Side-chain swaps in a minibinder against a Halieaceae thioesterase domain

The starting design is a 94-residue helical minibinder: HKKSPEEIARERLKVFIEILKFLEKYADILSEKEKKILIERASSLMIPLLSFVLESKNIELNRKIKKQYFKFLPFLYKYDKEKAEEFFSIVFGQ

Its target is a thioesterase domain-containing protein from Halieaceae: MTGRKKQGHFSALNITLVDCGDDWAEMSLTPTAALIGDPSTGALHSGPITTLLDSALGIAASVALPRLGFAPTIDLRVDHLRMANVNEPLIARGEVIRITRNVLFAKGSVRQGDVEIAHAVGNFVRLSDDVLAMAEAHIKQQLDTMENSDES

Here is the predicted structure of the unmutated complex.
Amino acid sequence: MTGRKKQGHFSALNITLVDCGDDWAEMSLTPTAALIGDPSTGALHSGPITTLLDSALGIAASVALPRLGFAPTIDLRVDHLRMANVNEPLIARGEVIRITRNVLFAKGSVRQGDVEIAHAVGNFVRLSDDVLAMAEAHIKQQLDTMENSDES
Amino acid sequence: HKKSPEEIARERLKVFIEILKFLEKYADILSEKEKKILIERASSLMIPLLSFVLESKNIELNRKIKKQYFKFLPFLYKYDKEKAEEFFSIVFGQ
């Protein structure tokens, strides 16, 4: 099996969506041994932290828009403040700070308990109507597949 | 008087909200079979609701439905991860 079945980014990184509001999202990453960068301390690689922040800010951007669709990342700047460890979940919160015609601006941070591990600012594409129509067609195809398999 | 697509969507949304509220309150004491039945029922309501959003020009109703989709995802990640990934991929797939 080549892995052609869909695998979510979140499954591979053990990331879950914890909560959302109108312009924000909260994500959790539960550390696994595969994410440990320093086995002697249990410290995590910084890459998963960057992915968690990108996801939290990107989902916040998607939630803030009126139509169904995602907002691709233009850029993301992460300041890594402290080493994260394997013993506690990482909780990221992203929120939209501004929406323009073409871009959403968002910020966020990740914590373990009360300790801030990293924070980020990022820019996300606000898709044009034409590209959104293509994304909606894909969404419709997915919904049709789910509906048709319901009675099998 | 006949029900419009918006009236049908509002009725589905009302039922979805009630099921999700029930699940959020009682999931830890429901049997696995009972949770699965209610999750499948909620899922069967959300699919046509999302289809409605794709064709609807009613911004307010579309936002309410989208909000419930994003409330459903965290619940699913906690209690039925496979279903969560299925619904998440509708918007964020690949």

The binder's second helix lies against the target's Leu68 loop and the helix carrying Ile139, Leu143 and Met146. Its third crosses the target strand around Leu17, and its fourth reaches from target Phe10 to Met146.

Nothing here has been made or tested; all structures and binding effects are predictions. Each variant is compared with the working design, the best so far. Residues belong to the binder unless marked as the target's.

Q: Is the p.Pro74Gln/p.Tyr77Val/p.Val91Met variant going to bind worse?

A: Yes, far worse in the prediction. In the third helix, Tyr77 covers target Thr16 and Leu17, which the shorter valine no longer reliably reaches. Gln74 leaves target Val18 and Asp19 for Phe10 and Thr16, while Met91 keeps target Leu68 but loses Gly69. Poorer coverage of the strand may contribute.

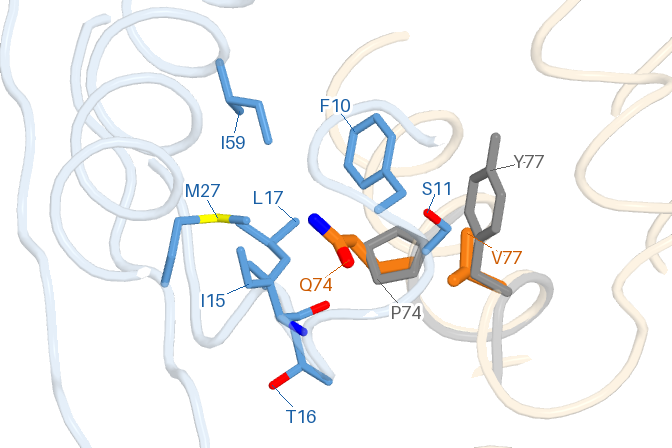
The p.Pro74Gln/p.Tyr77Val swaps near target Phe10, Thr16 and Leu17, with the old binder overlaid on the new pose; old side chains are gray, new ones orange and target residues blue. Here and below, any dashes link polar atoms that lie close in one sampled model; the text follows the consensus of the predictions, so the two can differ.

Q: How does p.Lys67His/p.Phe70His affect the bound state?

A: It is predicted to be greatly destabilised, with no reliable placement of the binder. In the working design, Lys67 forms a salt bridge with target Asp22, and Phe70 rests on target Cys20 and Val63. Histidine, polar and usually uncharged, is probably a poor substitute in either role.

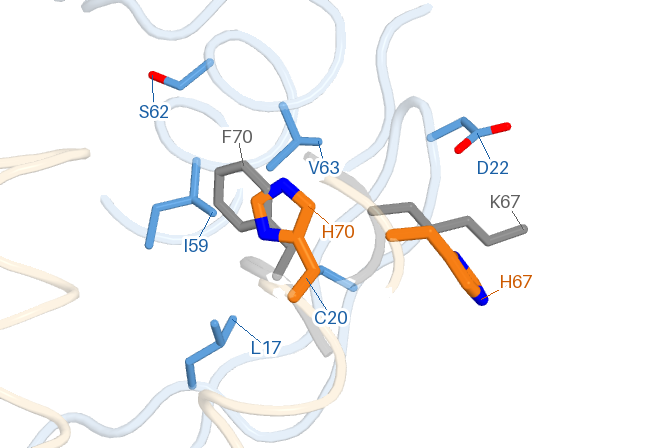
The p.Lys67His/p.Phe70His swaps near target Cys20, Asp22 and Val63.

Q: Is p.Lys66Arg/p.Glu86Lys worth synthesizing for tighter binding?

A: Probably not; predicted binding looks unchanged. Lys66, in the third helix, hydrogen-bonds to the backbone of target Ser62, Leu65 and Arg67. Arginine bonds to target Leu65 and Pro66 instead, suggesting that either long, positive donor suits these carbonyls. Position 86 touches target Met146 with either charge.

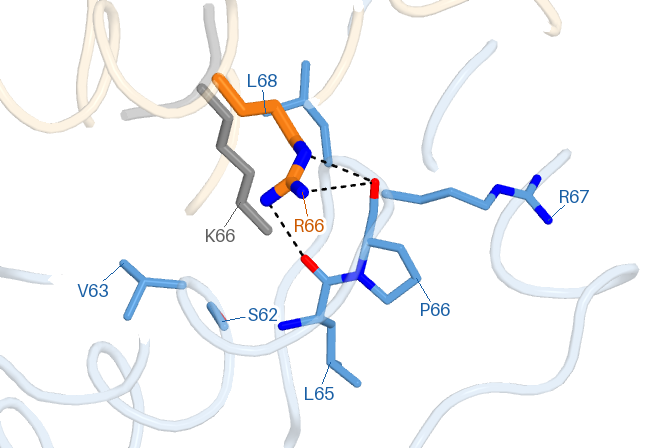
The p.Lys66Arg swap beside target Ser62, Leu65, Pro66 and Arg67.

Q: Would p.Phe70Pro/p.Leu73Glu/p.Val91Ile hold the target more firmly?

A: No, much less firmly in the model, and the binder shifts. Pro70 loses target Val63, Glu73 gives up leucine's contact with target Leu17, and Ile91 only grazes the target loop that valine sits against. Proline can distort a helix, and a charge is ill suited to a hydrophobic patch.

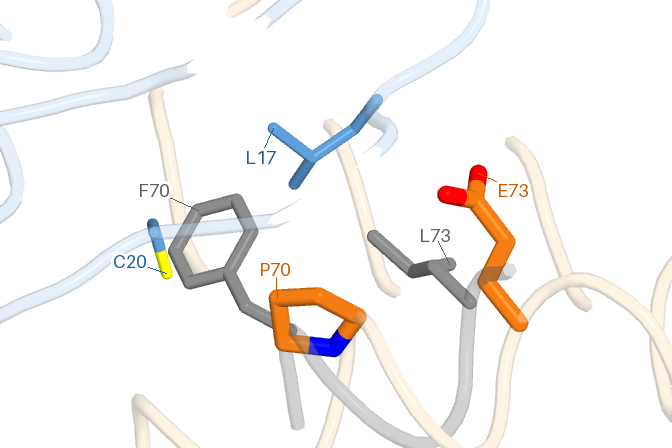
The p.Phe70Pro/p.Leu73Glu swaps near target Leu17 and Cys20, with the old binder overlaid on the new pose.

Q: True or false: p.Glu55Ile/p.Lys66Ala/p.Phe70Trp changes binding very little.

A: False; predicted binding deteriorates. Trp70 spreads further than phenylalanine, adding target Leu17, Ile59 and Ser62, but Ala66 cannot make lysine's hydrogen bonds to the target backbone. That loss may outweigh the extra packing. Position 55, already marginal beside target Lys140, drops out of contact.

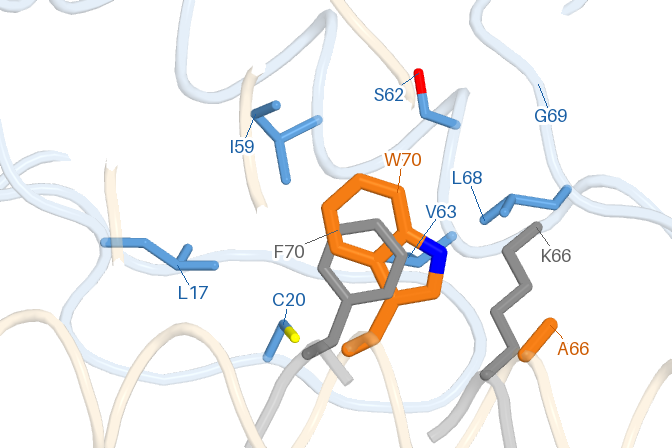
The p.Lys66Ala/p.Phe70Trp swaps near target Leu17, Ile59, Ser62 and Val63.

Q: Is the p.Leu54Ile/p.Leu73Ile variant going to bind worse?

A: No, about equally by prediction. In the second helix, Ile54 keeps leucine's contacts with target Leu68, Glu136, Ile139 and Lys140, and Ile73 still meets target Leu17. Both sites seem to accept different branching at the same size and hydrophobicity. The starting design remains the working design.

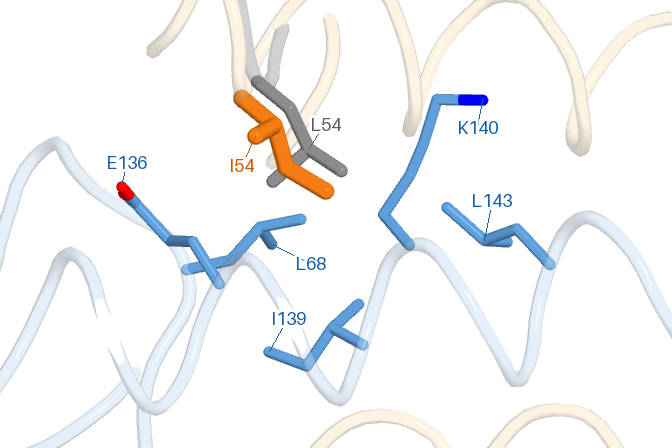
The p.Leu54Ile swap among target Leu68, Glu136, Ile139 and Lys140.

Q: What does p.Leu50Gln/p.Phe70Leu do to the bound state?

A: It is severely destabilised in the model, which finds no convincing arrangement. Glutamine puts a polar amide where Leu50 meets target Leu68 and Leu143. Leu70 remains hydrophobic but lacks the broad ring that lies on target Cys20 and Val63. Either swap could be responsible.

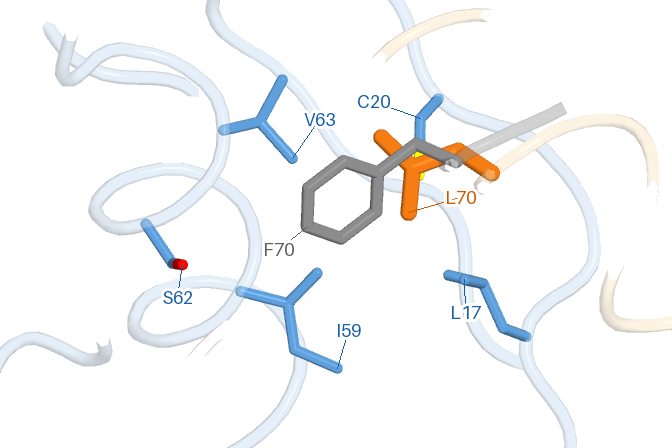
The p.Phe70Leu swap near target Cys20 and Val63, with the variant overlaid on the earlier pose.

Q: Is p.Ile47Met/p.Leu54Glu/p.Phe70Asn worth making for tighter binding?

A: No, it is expected to bind far worse, and its position on the target is uncertain. Glu54 would bring negative charge against hydrophobic target Leu68 and Ile139, and near target Glu136. Small, polar Asn70 removes the aromatic ring. Methionine's effect where Ile47 meets target Met146 cannot be separated from these.

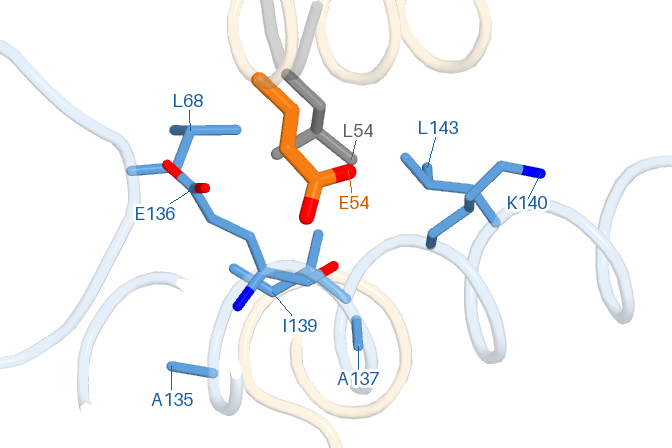
The p.Leu54Glu swap near target Leu68, Glu136 and Ile139, with the variant overlaid on the earlier pose.

Q: Would p.Phe88Ile/p.Gly93Asn give a firmer hold?

A: Yes, the predicted hold is firmer, and this becomes the working design. In the fourth helix, Ile88 keeps phenylalanine's partners, target Phe10 and Ile59. Asn93, in the tail, meets target Phe70, where glycine has no steady contact. Ser89 and the Val91 backbone gain hydrogen bonds to target Gln142 and Ser62, respectively, though Glu86 and Ile90 leave target Met146. This end of the binder may settle in better.

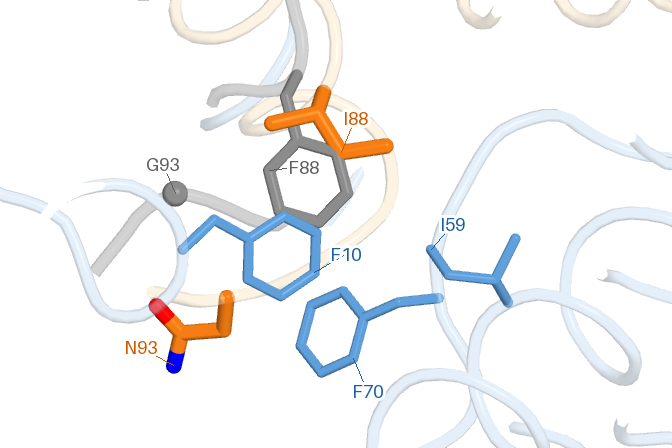
The p.Phe88Ile/p.Gly93Asn swaps beside target Phe10, Ile59 and Phe70.

Q: True or false: p.Glu40Lys/p.Ile47Thr/p.Glu55Asp leaves binding much as it is.

A: False; modelled binding weakens. Lys40 removes a like-charge pairing with target Asp150 and hydrogen-bonds to the backbone of target Ser152. However, Thr47, smaller and more polar than isoleucine, loses target Met146 while keeping Leu143 and Glu147, which may cost more. Asp55, like glutamate, just brushes target Lys140.

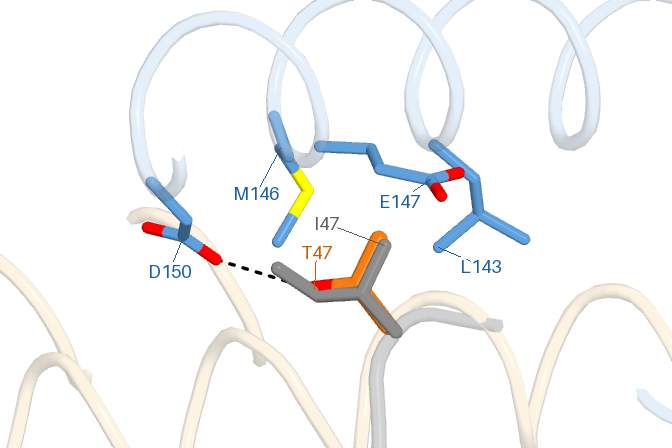
The p.Ile47Thr swap beside target Leu143, Met146 and Glu147.

Q: Is the p.Ile47His/p.Glu85Leu/p.Gln94Asn variant going to bind worse?

A: Yes, far worse by prediction, with no dependable bound structure. Histidine sets a polar ring where Ile47 fits against target Leu143 and Met146. Leu85 removes a polar partner for target Ser11, and Asn94 shortens a side chain touching target Gly8 and Phe10. Which matters most is unresolved.

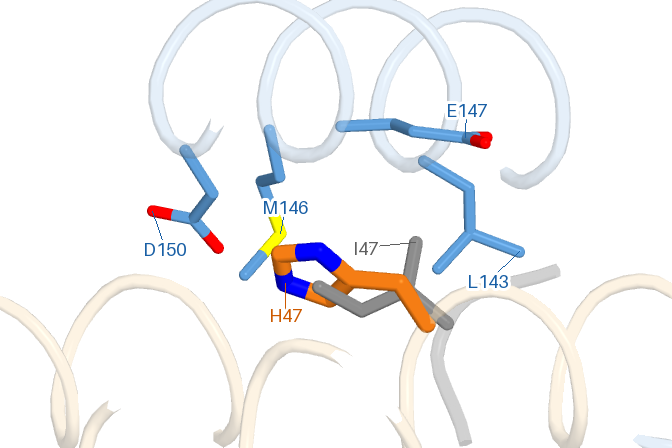
The p.Ile47His swap near target Leu143, Met146 and Glu147.

Q: How would you characterise the impact of p.Ser51Lys/p.Pro74Val on the bound state?

A: It is predicted to be stabilised, and both swaps enter the working design. Ser51, in the second helix, scarcely reaches the target. Lysine lies along target Leu143 and forms salt bridges with target Asp144 and Glu147, matching its hydrocarbon stem and charged tip to the surface. Val74 retains proline's contacts with target Leu17, Val18 and Asp19, and may also steady the helix.

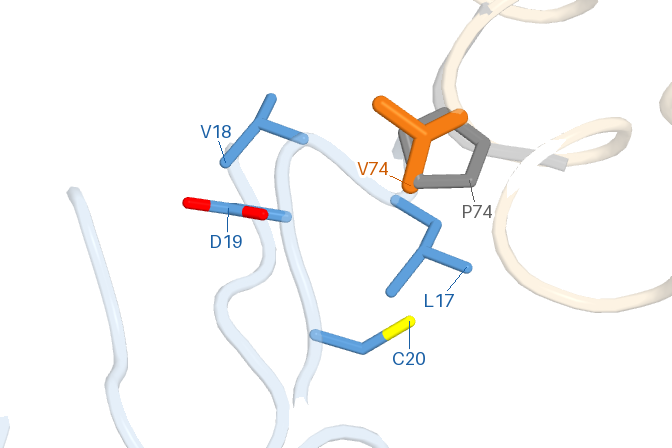
The p.Pro74Val swap over target Leu17, Val18 and Asp19.

Q: Is p.Arg63Asp/p.Glu85Leu/p.Ile90Gln worth synthesizing for a tighter grip?

A: No, predicted binding is much worse, and the binder moves. Arg63 hydrogen-bonds to the backbone of target Ala64 and touches target Pro66; aspartate instead sits near the like-charged target Asp22. Leu85 loses target Ser11. Polar Gln90 only skims target Gln142, leaving isoleucine's hydrophobic partners, target Leu68, Ile139, Leu143 and Met146.

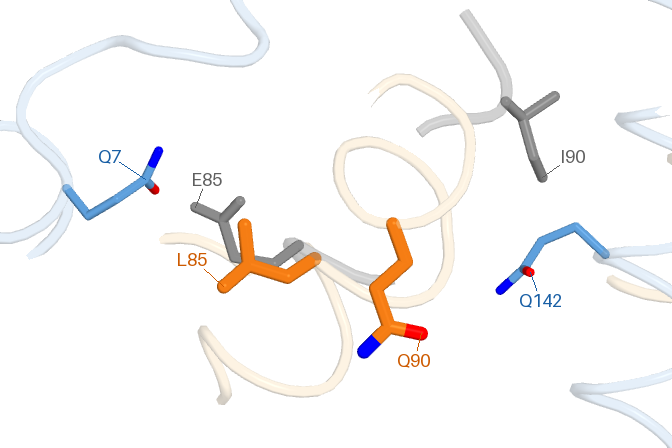
The p.Glu85Leu/p.Ile90Gln swaps with target Gln7 and Gln142, the old binder overlaid on the new pose.

Q: Would p.Leu54Gln/p.Phe87Tyr/p.Ile90Leu hold on more firmly?

A: No, less firmly in the model. Gln54 gains a backbone hydrogen bond to target Arg67, but loses target Lys140 and brings an amide against target Leu68 and Ile139. Leu90 exchanges those two hydrophobic partners for target Gln142, while Tyr87 stays on target Met146. Weaker hydrophobic packing is a plausible cause.

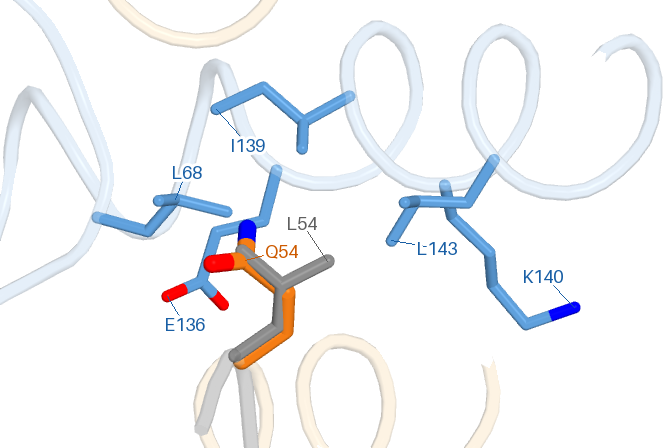
The p.Leu54Gln swap among target Leu68, Glu136, Ile139 and Lys140.

Q: True or false: p.Ser43His/p.Phe87Leu changes binding very little.

A: True, as predicted. In the second helix, His43 hydrogen-bonds to target Asp150, where serine has no lasting contact, while Leu87 keeps only a trace of phenylalanine's packing on target Met146. The effects may cancel, or both may be small. Neither swap is kept.

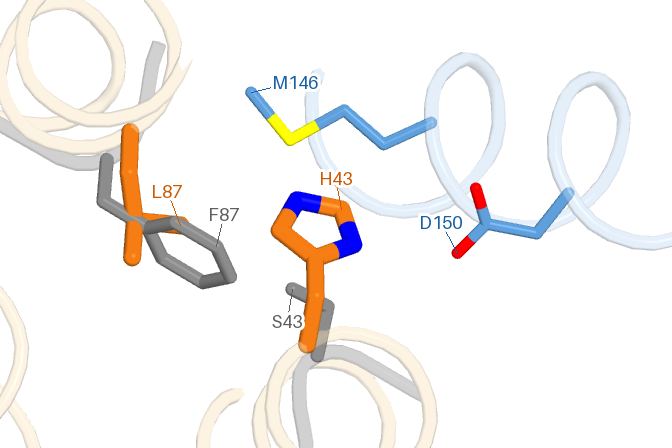
The p.Ser43His/p.Phe87Leu swaps beside target Met146 and Asp150.

Q: Is the p.Glu40Leu/p.Leu50Met/p.Ile90Ala variant going to bind worse?

A: No, it is predicted to bind better, and it becomes the working design. Leu40 removes a negative charge and lightly touches target Asp150, which gains a hydrogen bond from Ser43. Met50 keeps leucine's partners, target Leu68 and Leu143. Ala90 only grazes the target helix that isoleucine packs against, while Val91 gains target Ile139. A smaller residue may let its neighbours settle, but the contacts do not clearly explain the gain.

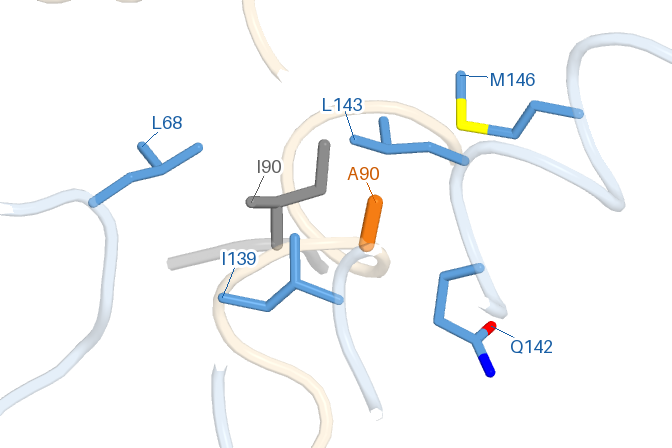
The p.Ile90Ala swap facing target Leu68, Ile139, Leu143 and Met146.

That variant is the best overall, with a confidently modelled interface and predicted binding far better than at the start. It carries p.Glu40Leu/p.Leu50Met/p.Ser51Lys/p.Pro74Val/p.Phe88Ile/p.Ile90Ala/p.Gly93Asn.

Final sequence: HKKSPEEIARERLKVFIEILKFLEKYADILSEKEKKILILRASSLMIPLMKFVLESKNIELNRKIKKQYFKFLVFLYKYDKEKAEEFISAVFNQ

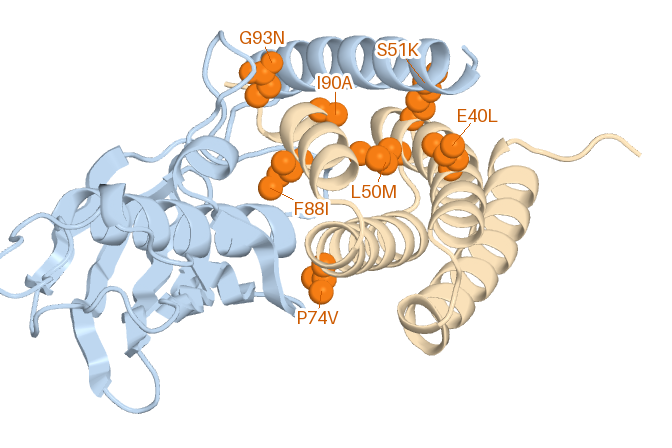
The whole final complex, with the target pale blue, the binder pale orange and side chains that differ from the start as orange spheres.

Because the swaps come in groups, lessons about single positions are inferences. The predictions favor hydrophobic coverage of target Leu68, Ile139, Leu143 and Met146, using isoleucine at binder position 47, leucine or methionine at 50, leucine or isoleucine at 54, and valine at 91. Alanine can serve at 90, and isoleucine at 88 against target Phe10. Over the target strand and nearby Val63, they favor Phe70, whose every replacement occurs in a poorer variant, with leucine or isoleucine at 73, Val74 and Tyr77.

Around that core, the predictions favor lysine or arginine at 66 for the target's backbone carbonyls, and Lys51 for target Asp144 and Glu147. They argue against polar or charged residues at 47, 50, 54, 70, 73 and 90, against negative charge near target Asp22, and against trading established packing for a new hydrogen bond at the rim.